# Editing a helical minibinder against a DUF3885 protein

The site on this target, a DUF3885 domain-containing protein from Planctomycetia, posed a problem of mixed chemistry. Aromatic rings lay among acidic and basic side chains, so a binder had to cover nonpolar surface while leaving charged groups with either a partner or access to water. Every structure and outcome described here was computed, and none was measured in an assay.

Target sequence: MKFEAFWRSEFPTCAAIPYLLRDAYPERWVRFHSLPESKRYAENETEYQIILHRHNAVLDQLATQDVPLLLASTEFGETTTPTRADSPLVALDPSARCDWTFKADPADSENYYRYLFISEWKWKPGIFDPILRLVADWKIVDTMIVCPTANWICHPYNGGADFILPNRQSRDQLKARFADWLSSHPRGF

Starting binder, 63 residues: SKEKEVKKLKAMFKSQFLSSVGDKEIRDKQEPEQSKKANEILSKMKELSIEEQYEELKKLLAQ

Co-folded model of the target and the binder:
């Protein structure tokens, strides 16, 4: 199944842009911060290990060993012909193929496109660590880890990770399980 | 070209800004206002030369 068809079937009210998911599915959304005190980015290897530990722990709660996952990564360009030649993901995710090209912002008059590259992964803890380091360094944006069979999404960003769970109950269970990594913000940001 | 790189960096900046809603710099803003704020930052850059825009975006992305 093409990723576009999966997305339109399972997330029909939202463009395939991960920061929009929290507004489209607020009862399915939870955010965990990467570092204590909501610190946004790592300054040393110890802090990178905290970021990786936190992300891996939450993912491992959601995924069993060898469960199929999709990595959906975004590249940007000015034409309808997708490319990722300049991406640091070329070496880390060489099997990815562009599945979906769409307009970056309909309100923006520029011809500027998003290229959504998809690759297949099997879960084990640590498998995404090189990619998560790129995210933590703000080298890439709008990357998602997707489990199509369990219908959840992880959107790691510089500062934390957003999770969209299948329903409110599963969201509340995950939120309670990792409550130590929630922010003090009244809305959970 | 530098112009093409600046366009890519601007798209990345907007995505990073909106993804990080709730960090210390933007924590207390309403979510609809965050897109407006991102666009205001990008609009102010238009007054800079392309070389200045490139350097400013590199700073913003490098933190």
């Amino acid at each position: 199944m093409k990723f576009e068809a999966f997305w339109r079937s399972e997330f029909p009210t939202c463009a395939a842009i991960p920061y929009l998911l929290r507004d489209a599915y607020p009862e399915r959304w939870v955010r965990f911060h990467s570092l204590p005190e909501s610190k946004r980015y790592a300054e040393n290897e110890t802090e990178y290990q905290i970021i990786l530990h936190r992300h891996n722990a939450v993912l491992d709660q959601l995924a069993t060993q060898d469960v199929p996952l999709l990595l959906a990564s975004t590249e940007f360009g000015e034409t309808t012909t997708p490319t990722r030649a300049d991406s640091p993901l070329v070496a880390l995710d060489p099997s990815a193929r562009c599945d979906w090209t769409f307009k970056a912002d309909p309100a923006d008059s520029e011809n500027y496109y998003r290229y959504l590259f998809i690759s297949e992964w099997k879960w084990k803890p640590g498998i995404f660590d090189p990619i998560l380091r790129l995210v933590a360094d703000w080298k890439i944006v709008d990357t998602m880890i997707v489990c199509p069979t369990a219908n959840w999404i992880c959107h790691p960003y510089n500062g934390g990770a957003d999770f969209i769970l299948p329903n409110r109950q599963s969201r509340d269970q995950l939120k309670a399980r990792f409550a130590d990594w929630l922010s003090s913000h009244p809305r959970g940001f | 070209s530098k112009e093409k790189e600046v366009k890519k960096l601007k798209a990345m900046f907007k995505s990073q800004f909106l993804s990080s809603v709730g960090d210390k710099e933007i924590r207390d803003k309403q979510e609809p206002e965050q897109s407006k704020k991102a666009n205001e930052i990008l609009s102010k850059m238009k007054e800079l030369s392309i070389e200045e825009q490139y350097e400013e975006l590199k700073k913003l992305l490098a933190q």

Each candidate carried one edit and was compared with the reference, the best design up to that point.

## Helix 1 against the target

The first candidate carried S19K. Binder S19 lay against target Y157 and made a backbone hydrogen bond to target R31. In the prediction, the edit seemed unfavorable to binding. The variant could not be placed reliably, so its contacts were unknown; a long, positive side chain may have fitted poorly here.

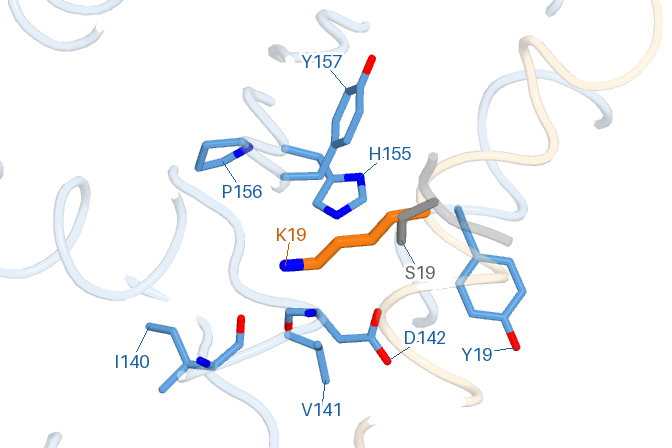
S19K laid onto the earlier pose, with the old side chain gray, the new one orange and target residues, including Y19, D142 and Y157, blue. Here and below, any dashes link polar atoms that lie close in one sampled model; only those that persist from model to model count as bonds in the text.

K4R replaced a lysine that only grazed target E78. Carrying it, the binder was predicted to bind like the reference. The arginine settled against E78, but that contact apparently added little, and the edit was not kept.

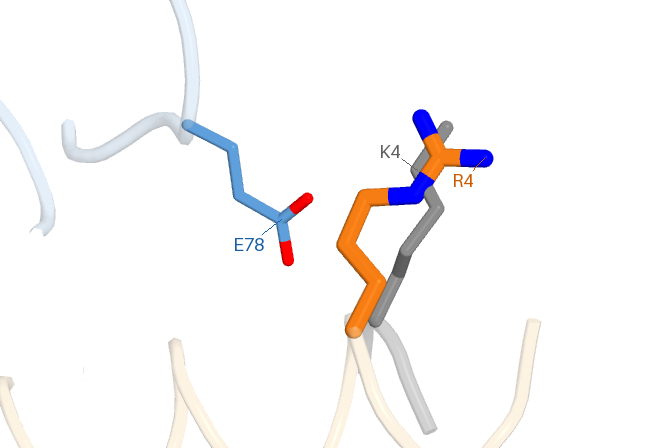
K4R beside target E78.

K8R altered a lysine with a salt bridge to target E75 and a backbone hydrogen bond to target Y112. Under this edit, computed affinity held steady, and the reference stayed. The arginine traded those contacts for a hydrogen bond to the backbone of target K139, while binder D23 gained a salt bridge to target R187. Gains and losses across the interface probably balanced.

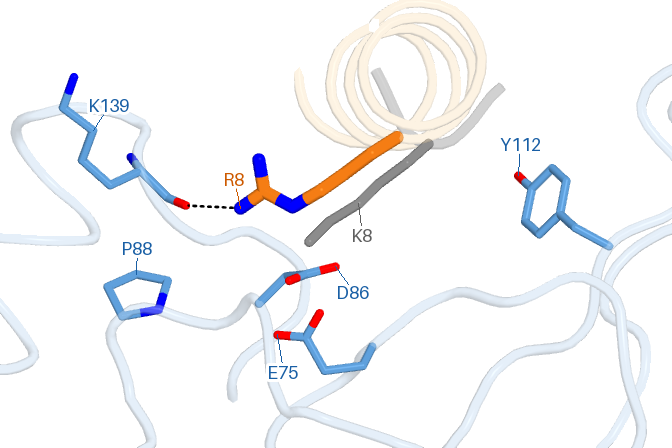
K8R with target E75, Y112 and K139.

## Helix 3 and the C-terminus

Y54H changed a helix 3 tyrosine that had no lasting contact with the target. Our calculations indicated that it favored complex formation, and this candidate became the reference. The histidine had no consistent partner either, although binder E31 now rested on target L20. The benefit may have been indirect, since contacts at position 54 did not explain it.

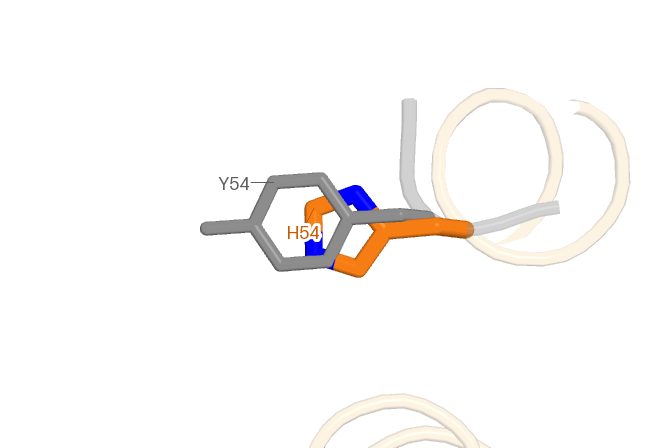
Y54H, with no target residue near enough to draw.

Q63E added a negative charge to the binder's terminal residue, which had brushed target R40. For this variant, the modelled interface bound worse. The glutamate only skimmed target R40 and Y41, and binder S20 lost a hydrogen bond to R40, a possible source of the penalty.

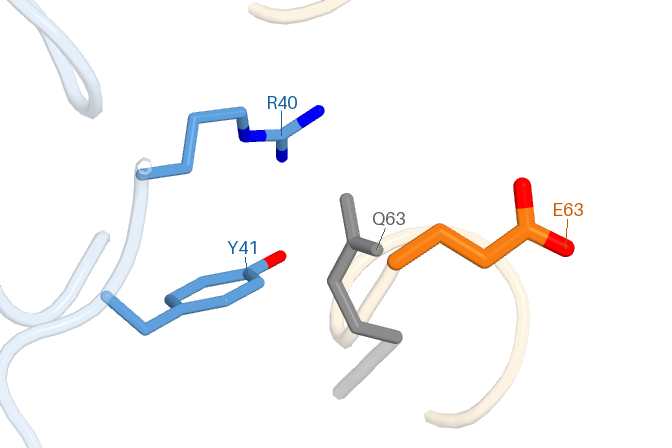
Q63E with target R40 and Y41.

Q63I replaced the same glutamine, lightly touching target R40, with a branched hydrocarbon. Placed in the reference, it appeared unfavorable to predicted binding. The isoleucine just reached target K139, and binder Q16 gained a hydrogen bond to target W138. These contacts left it unclear why glutamine outperformed both replacements.

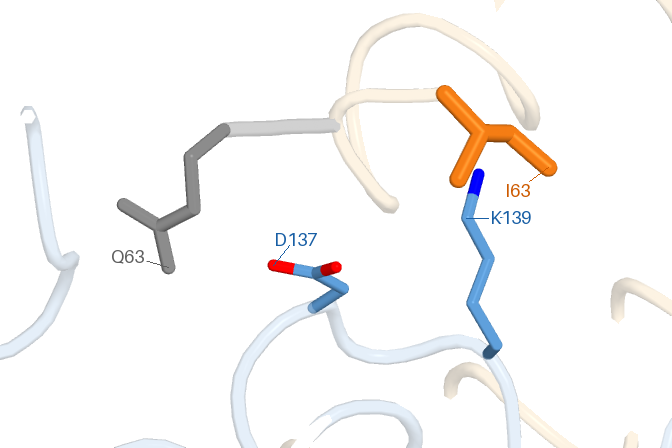
Q63I with target D137 and K139, the old binder laid onto the new pose.

## The middle of helix 1

M12Q edited a methionine nestled against target K139 and V141. With glutamine there, the binder was expected to bind worse than the reference. The new side chain kept V141 but lost K139, and binder K8 lost its salt bridge to target E75. A polar amide was probably a poorer match than methionine for valine and the hydrocarbon stem of lysine.

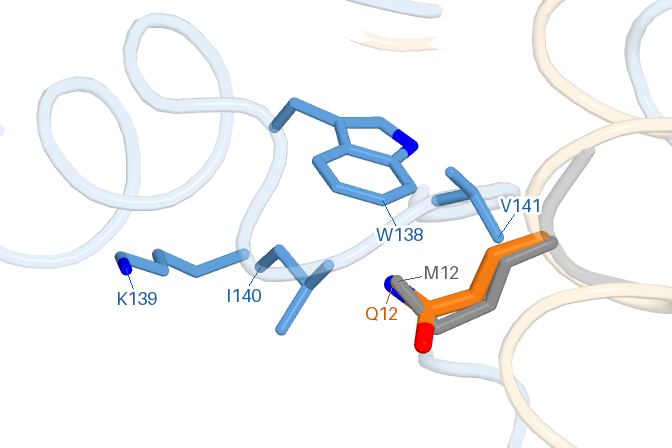
M12Q with target W138, K139, I140 and V141.

## Helix 2

N39R put a positive charge where the binder's asparagine had no regular target partner. Under this edit, predicted affinity went down. The arginine found no partner either, and binder E31 left target L20. No direct contact accounted for the result.

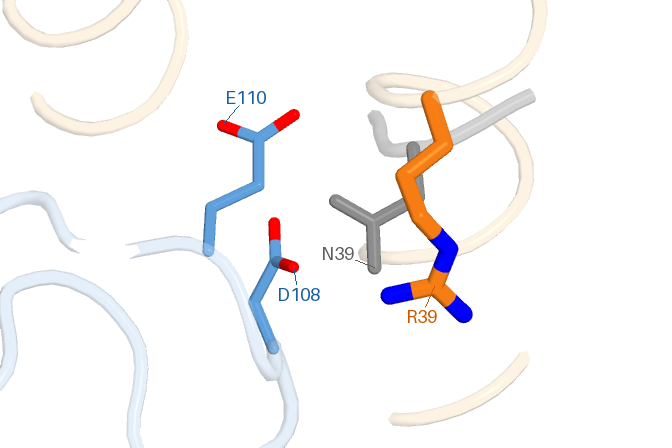
N39R with target D108 and E110.

N39D gave the same unengaged position a negative charge with little change in shape. The calculations indicated that it disfavored complex formation. The aspartate also stayed free of the target, while binder K7 lost its packing against target E78. Because both charges hurt, simple attraction or repulsion was an unlikely explanation.

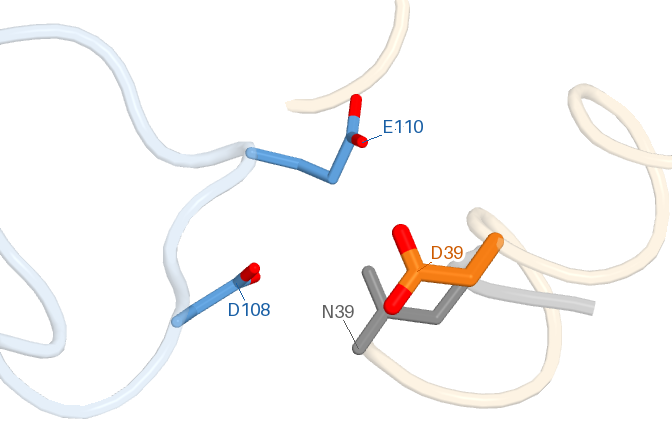
N39D with target D108 and E110.

D28E lengthened an aspartate that hydrogen-bonded to target H185 and made a backbone hydrogen bond to target R187. This variant's interface was computed to bind worse. The glutamate held neither bond, and the links from binder S20 to target R40 and binder E31 to target L20 disappeared. With charge unchanged, side-chain length was the likely cause.

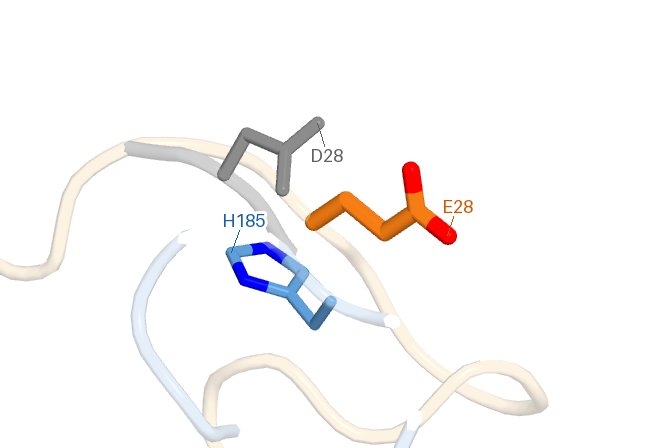
D28E with target H185, the old binder laid onto the new pose.

## From the end of helix 1 into helix 2

S20T added a methyl group to a serine that hydrogen-bonded to target R40 and leaned on target Y157. The edit seemed strongly favorable to predicted binding, and this candidate, still carrying Y54H, became the reference.

The threonine packed against R40 and made a backbone hydrogen bond to target R31. Binder V21 gained a backbone hydrogen bond to target R22, binder D23 a salt bridge to target R187, and binder H54 a hydrogen bond to the backbone of target W138, although binder E31 left target L20. Threonine's branch restricts backbone motion, and it may have settled the helix end against the target's arginines.

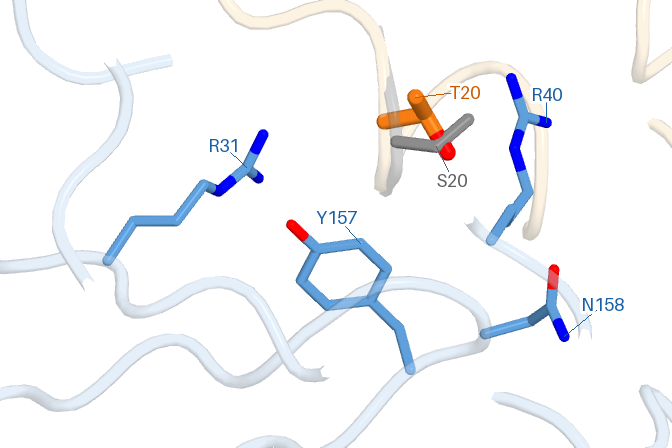
S20T with target R31, R40, Y157 and N158.

I26E introduced a charge at a helix 2 isoleucine with no persistent target contact. Carrying it, the binder was predicted to bind far worse than the reference. The glutamate did not engage the target, yet binder T20, D23 and H54 lost their newly gained polar contacts. The isoleucine may have supported the neighbouring loop from within the binder.

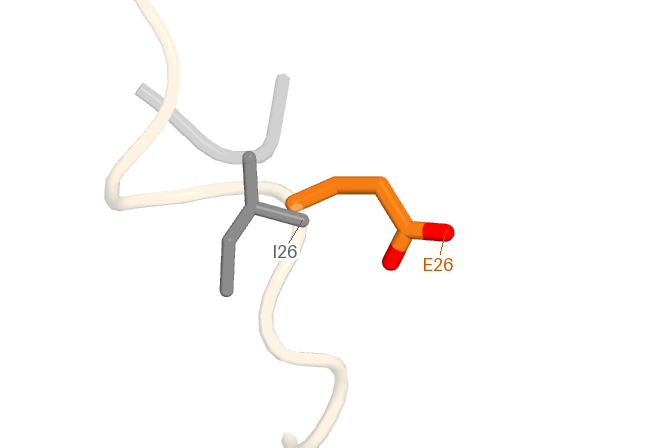
I26E, with no target residue near enough to draw.

D23L replaced the binder's loop aspartate, which formed a salt bridge with target R187. Under this edit, modelled affinity fell steeply. The leucine made no stable contact, and binder T20 and V21 lost their backbone hydrogen bonds to target R31 and R22. The carboxylate had probably anchored the loop in this basic region, which a hydrocarbon could not do.

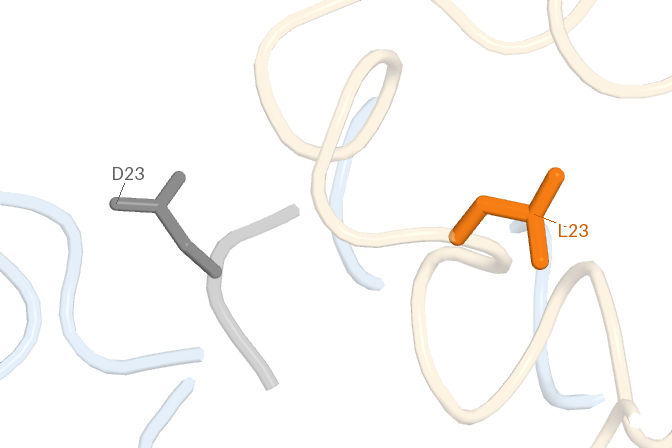
D23L, with the old binder laid onto the new pose and no target residue near enough to draw.

N39D was then tried in the reference containing T20, where the asparagine still lacked a target partner. Our calculations indicated that it strongly disfavored complex formation. The aspartate again made no lasting contact, but binder M12 lost its backbone hydrogen bond to target W138, and binder F13 came away from that tryptophan. How position 39 exerted this influence remained unexplained.

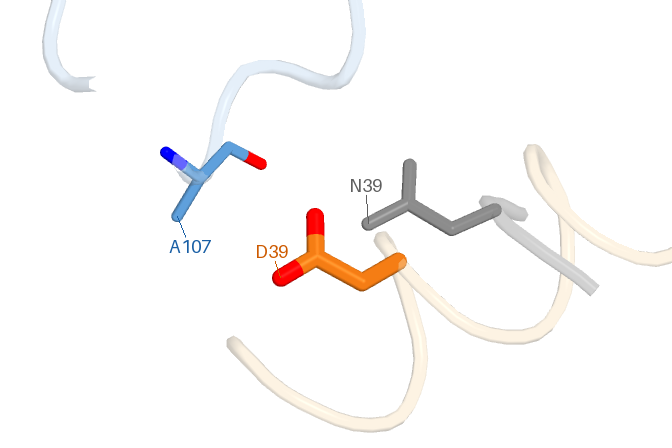
N39D with target A107, the old binder laid onto the new pose.

## The polar contacts of helix 1

K8S shortened and neutralized the lysine paired with target E75. For this variant, the predicted interface bound far worse. The serine had no reliable contact, the binder shifted on the target, and binder M12 and F13 lost interactions with target W138. Since arginine had been tolerated without the E75 salt bridge, length and positive charge probably mattered more than that particular pairing.

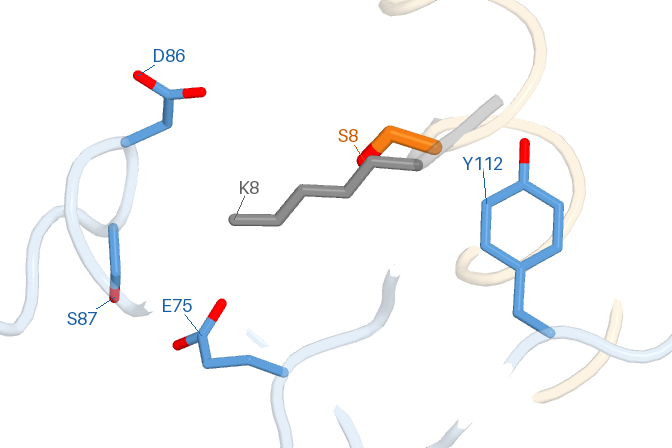
K8S with target E75, D86, S87 and Y112.

S19I enlarged the serine that lay on target Y157 and now made backbone hydrogen bonds to target R22 and R31. In the model, it seemed highly unfavorable to binding. The isoleucine touched target Y19, H155 and Y157 and kept the R31 bond, but lost the one to R22. Binder F13, Q16 and L18 also lost contacts, suggesting that the added bulk disturbed the seating of the helix.

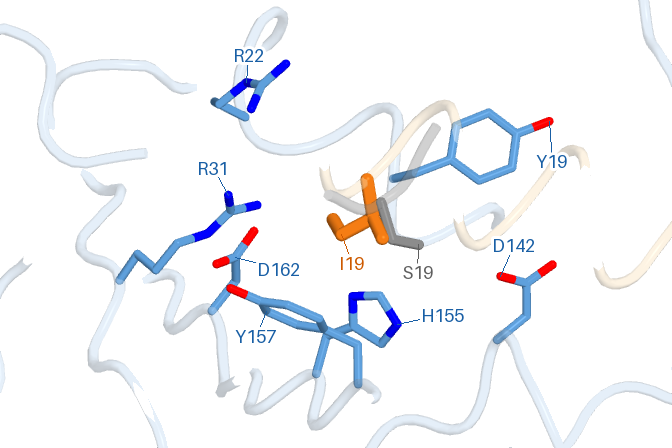
S19I with target Y19, R22, R31, H155 and Y157.

S19D put a short acid in place of that same serine, which contacted target R22, R31 and Y157. Carrying it, the binder was computed to bind far worse than the reference. No dependable arrangement of the complex emerged, so new contacts could not be assigned. Together with lysine and isoleucine, aspartate suggested that this spot suited only a small, uncharged side chain, despite the nearby arginines.

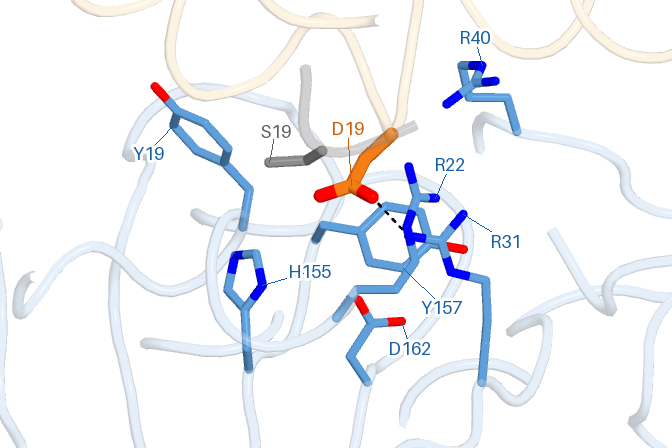
S19D with target R22, R31, Y157 and D162.

## The whole interface

The best design carried Y54H and S20T. It was predicted to bind far better than the starting binder, and its interface was modelled with confidence.

Final sequence: SKEKEVKKLKAMFKSQFLSTVGDKEIRDKQEPEQSKKANEILSKMKELSIEEQHEELKKLLAQ

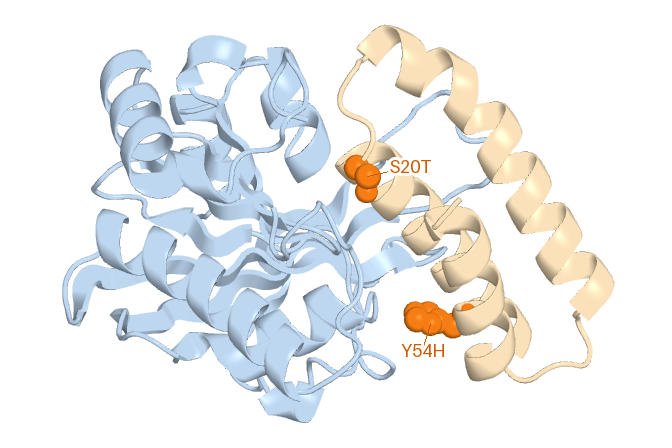
The final complex, with the target pale blue, the binder pale orange and the side chains changed by S20T and Y54H as orange spheres.

Helix 1 carried most of the modelled interface. Binder K7, K8 and K14 paired with target acids E78 and E110, E75, and D105, respectively. Binder A11, M12, F13 and L18 covered nonpolar surface that included target F76, Y112, V141, W138 and Y19. From helix 3, binder H54, L57, K58 and L61 gathered around target W138. Many of these positions were never edited, so their preferences remained untested.

Where edits were made, the predictions favored a long, basic side chain at binder position 8, methionine over a polar amide at 12, a small serine at 19, threonine at 20, an acid at 23 and histidine over tyrosine at 54. They disfavored bulk or charge at 19, charge at 39, an acid at 26, a longer acid at 28, and glutamate or isoleucine at 63. Overall, they favored a binder that offered lysines to the target's acids, surrounded its W138, and fitted a compact helix end and an acidic loop against its arginines.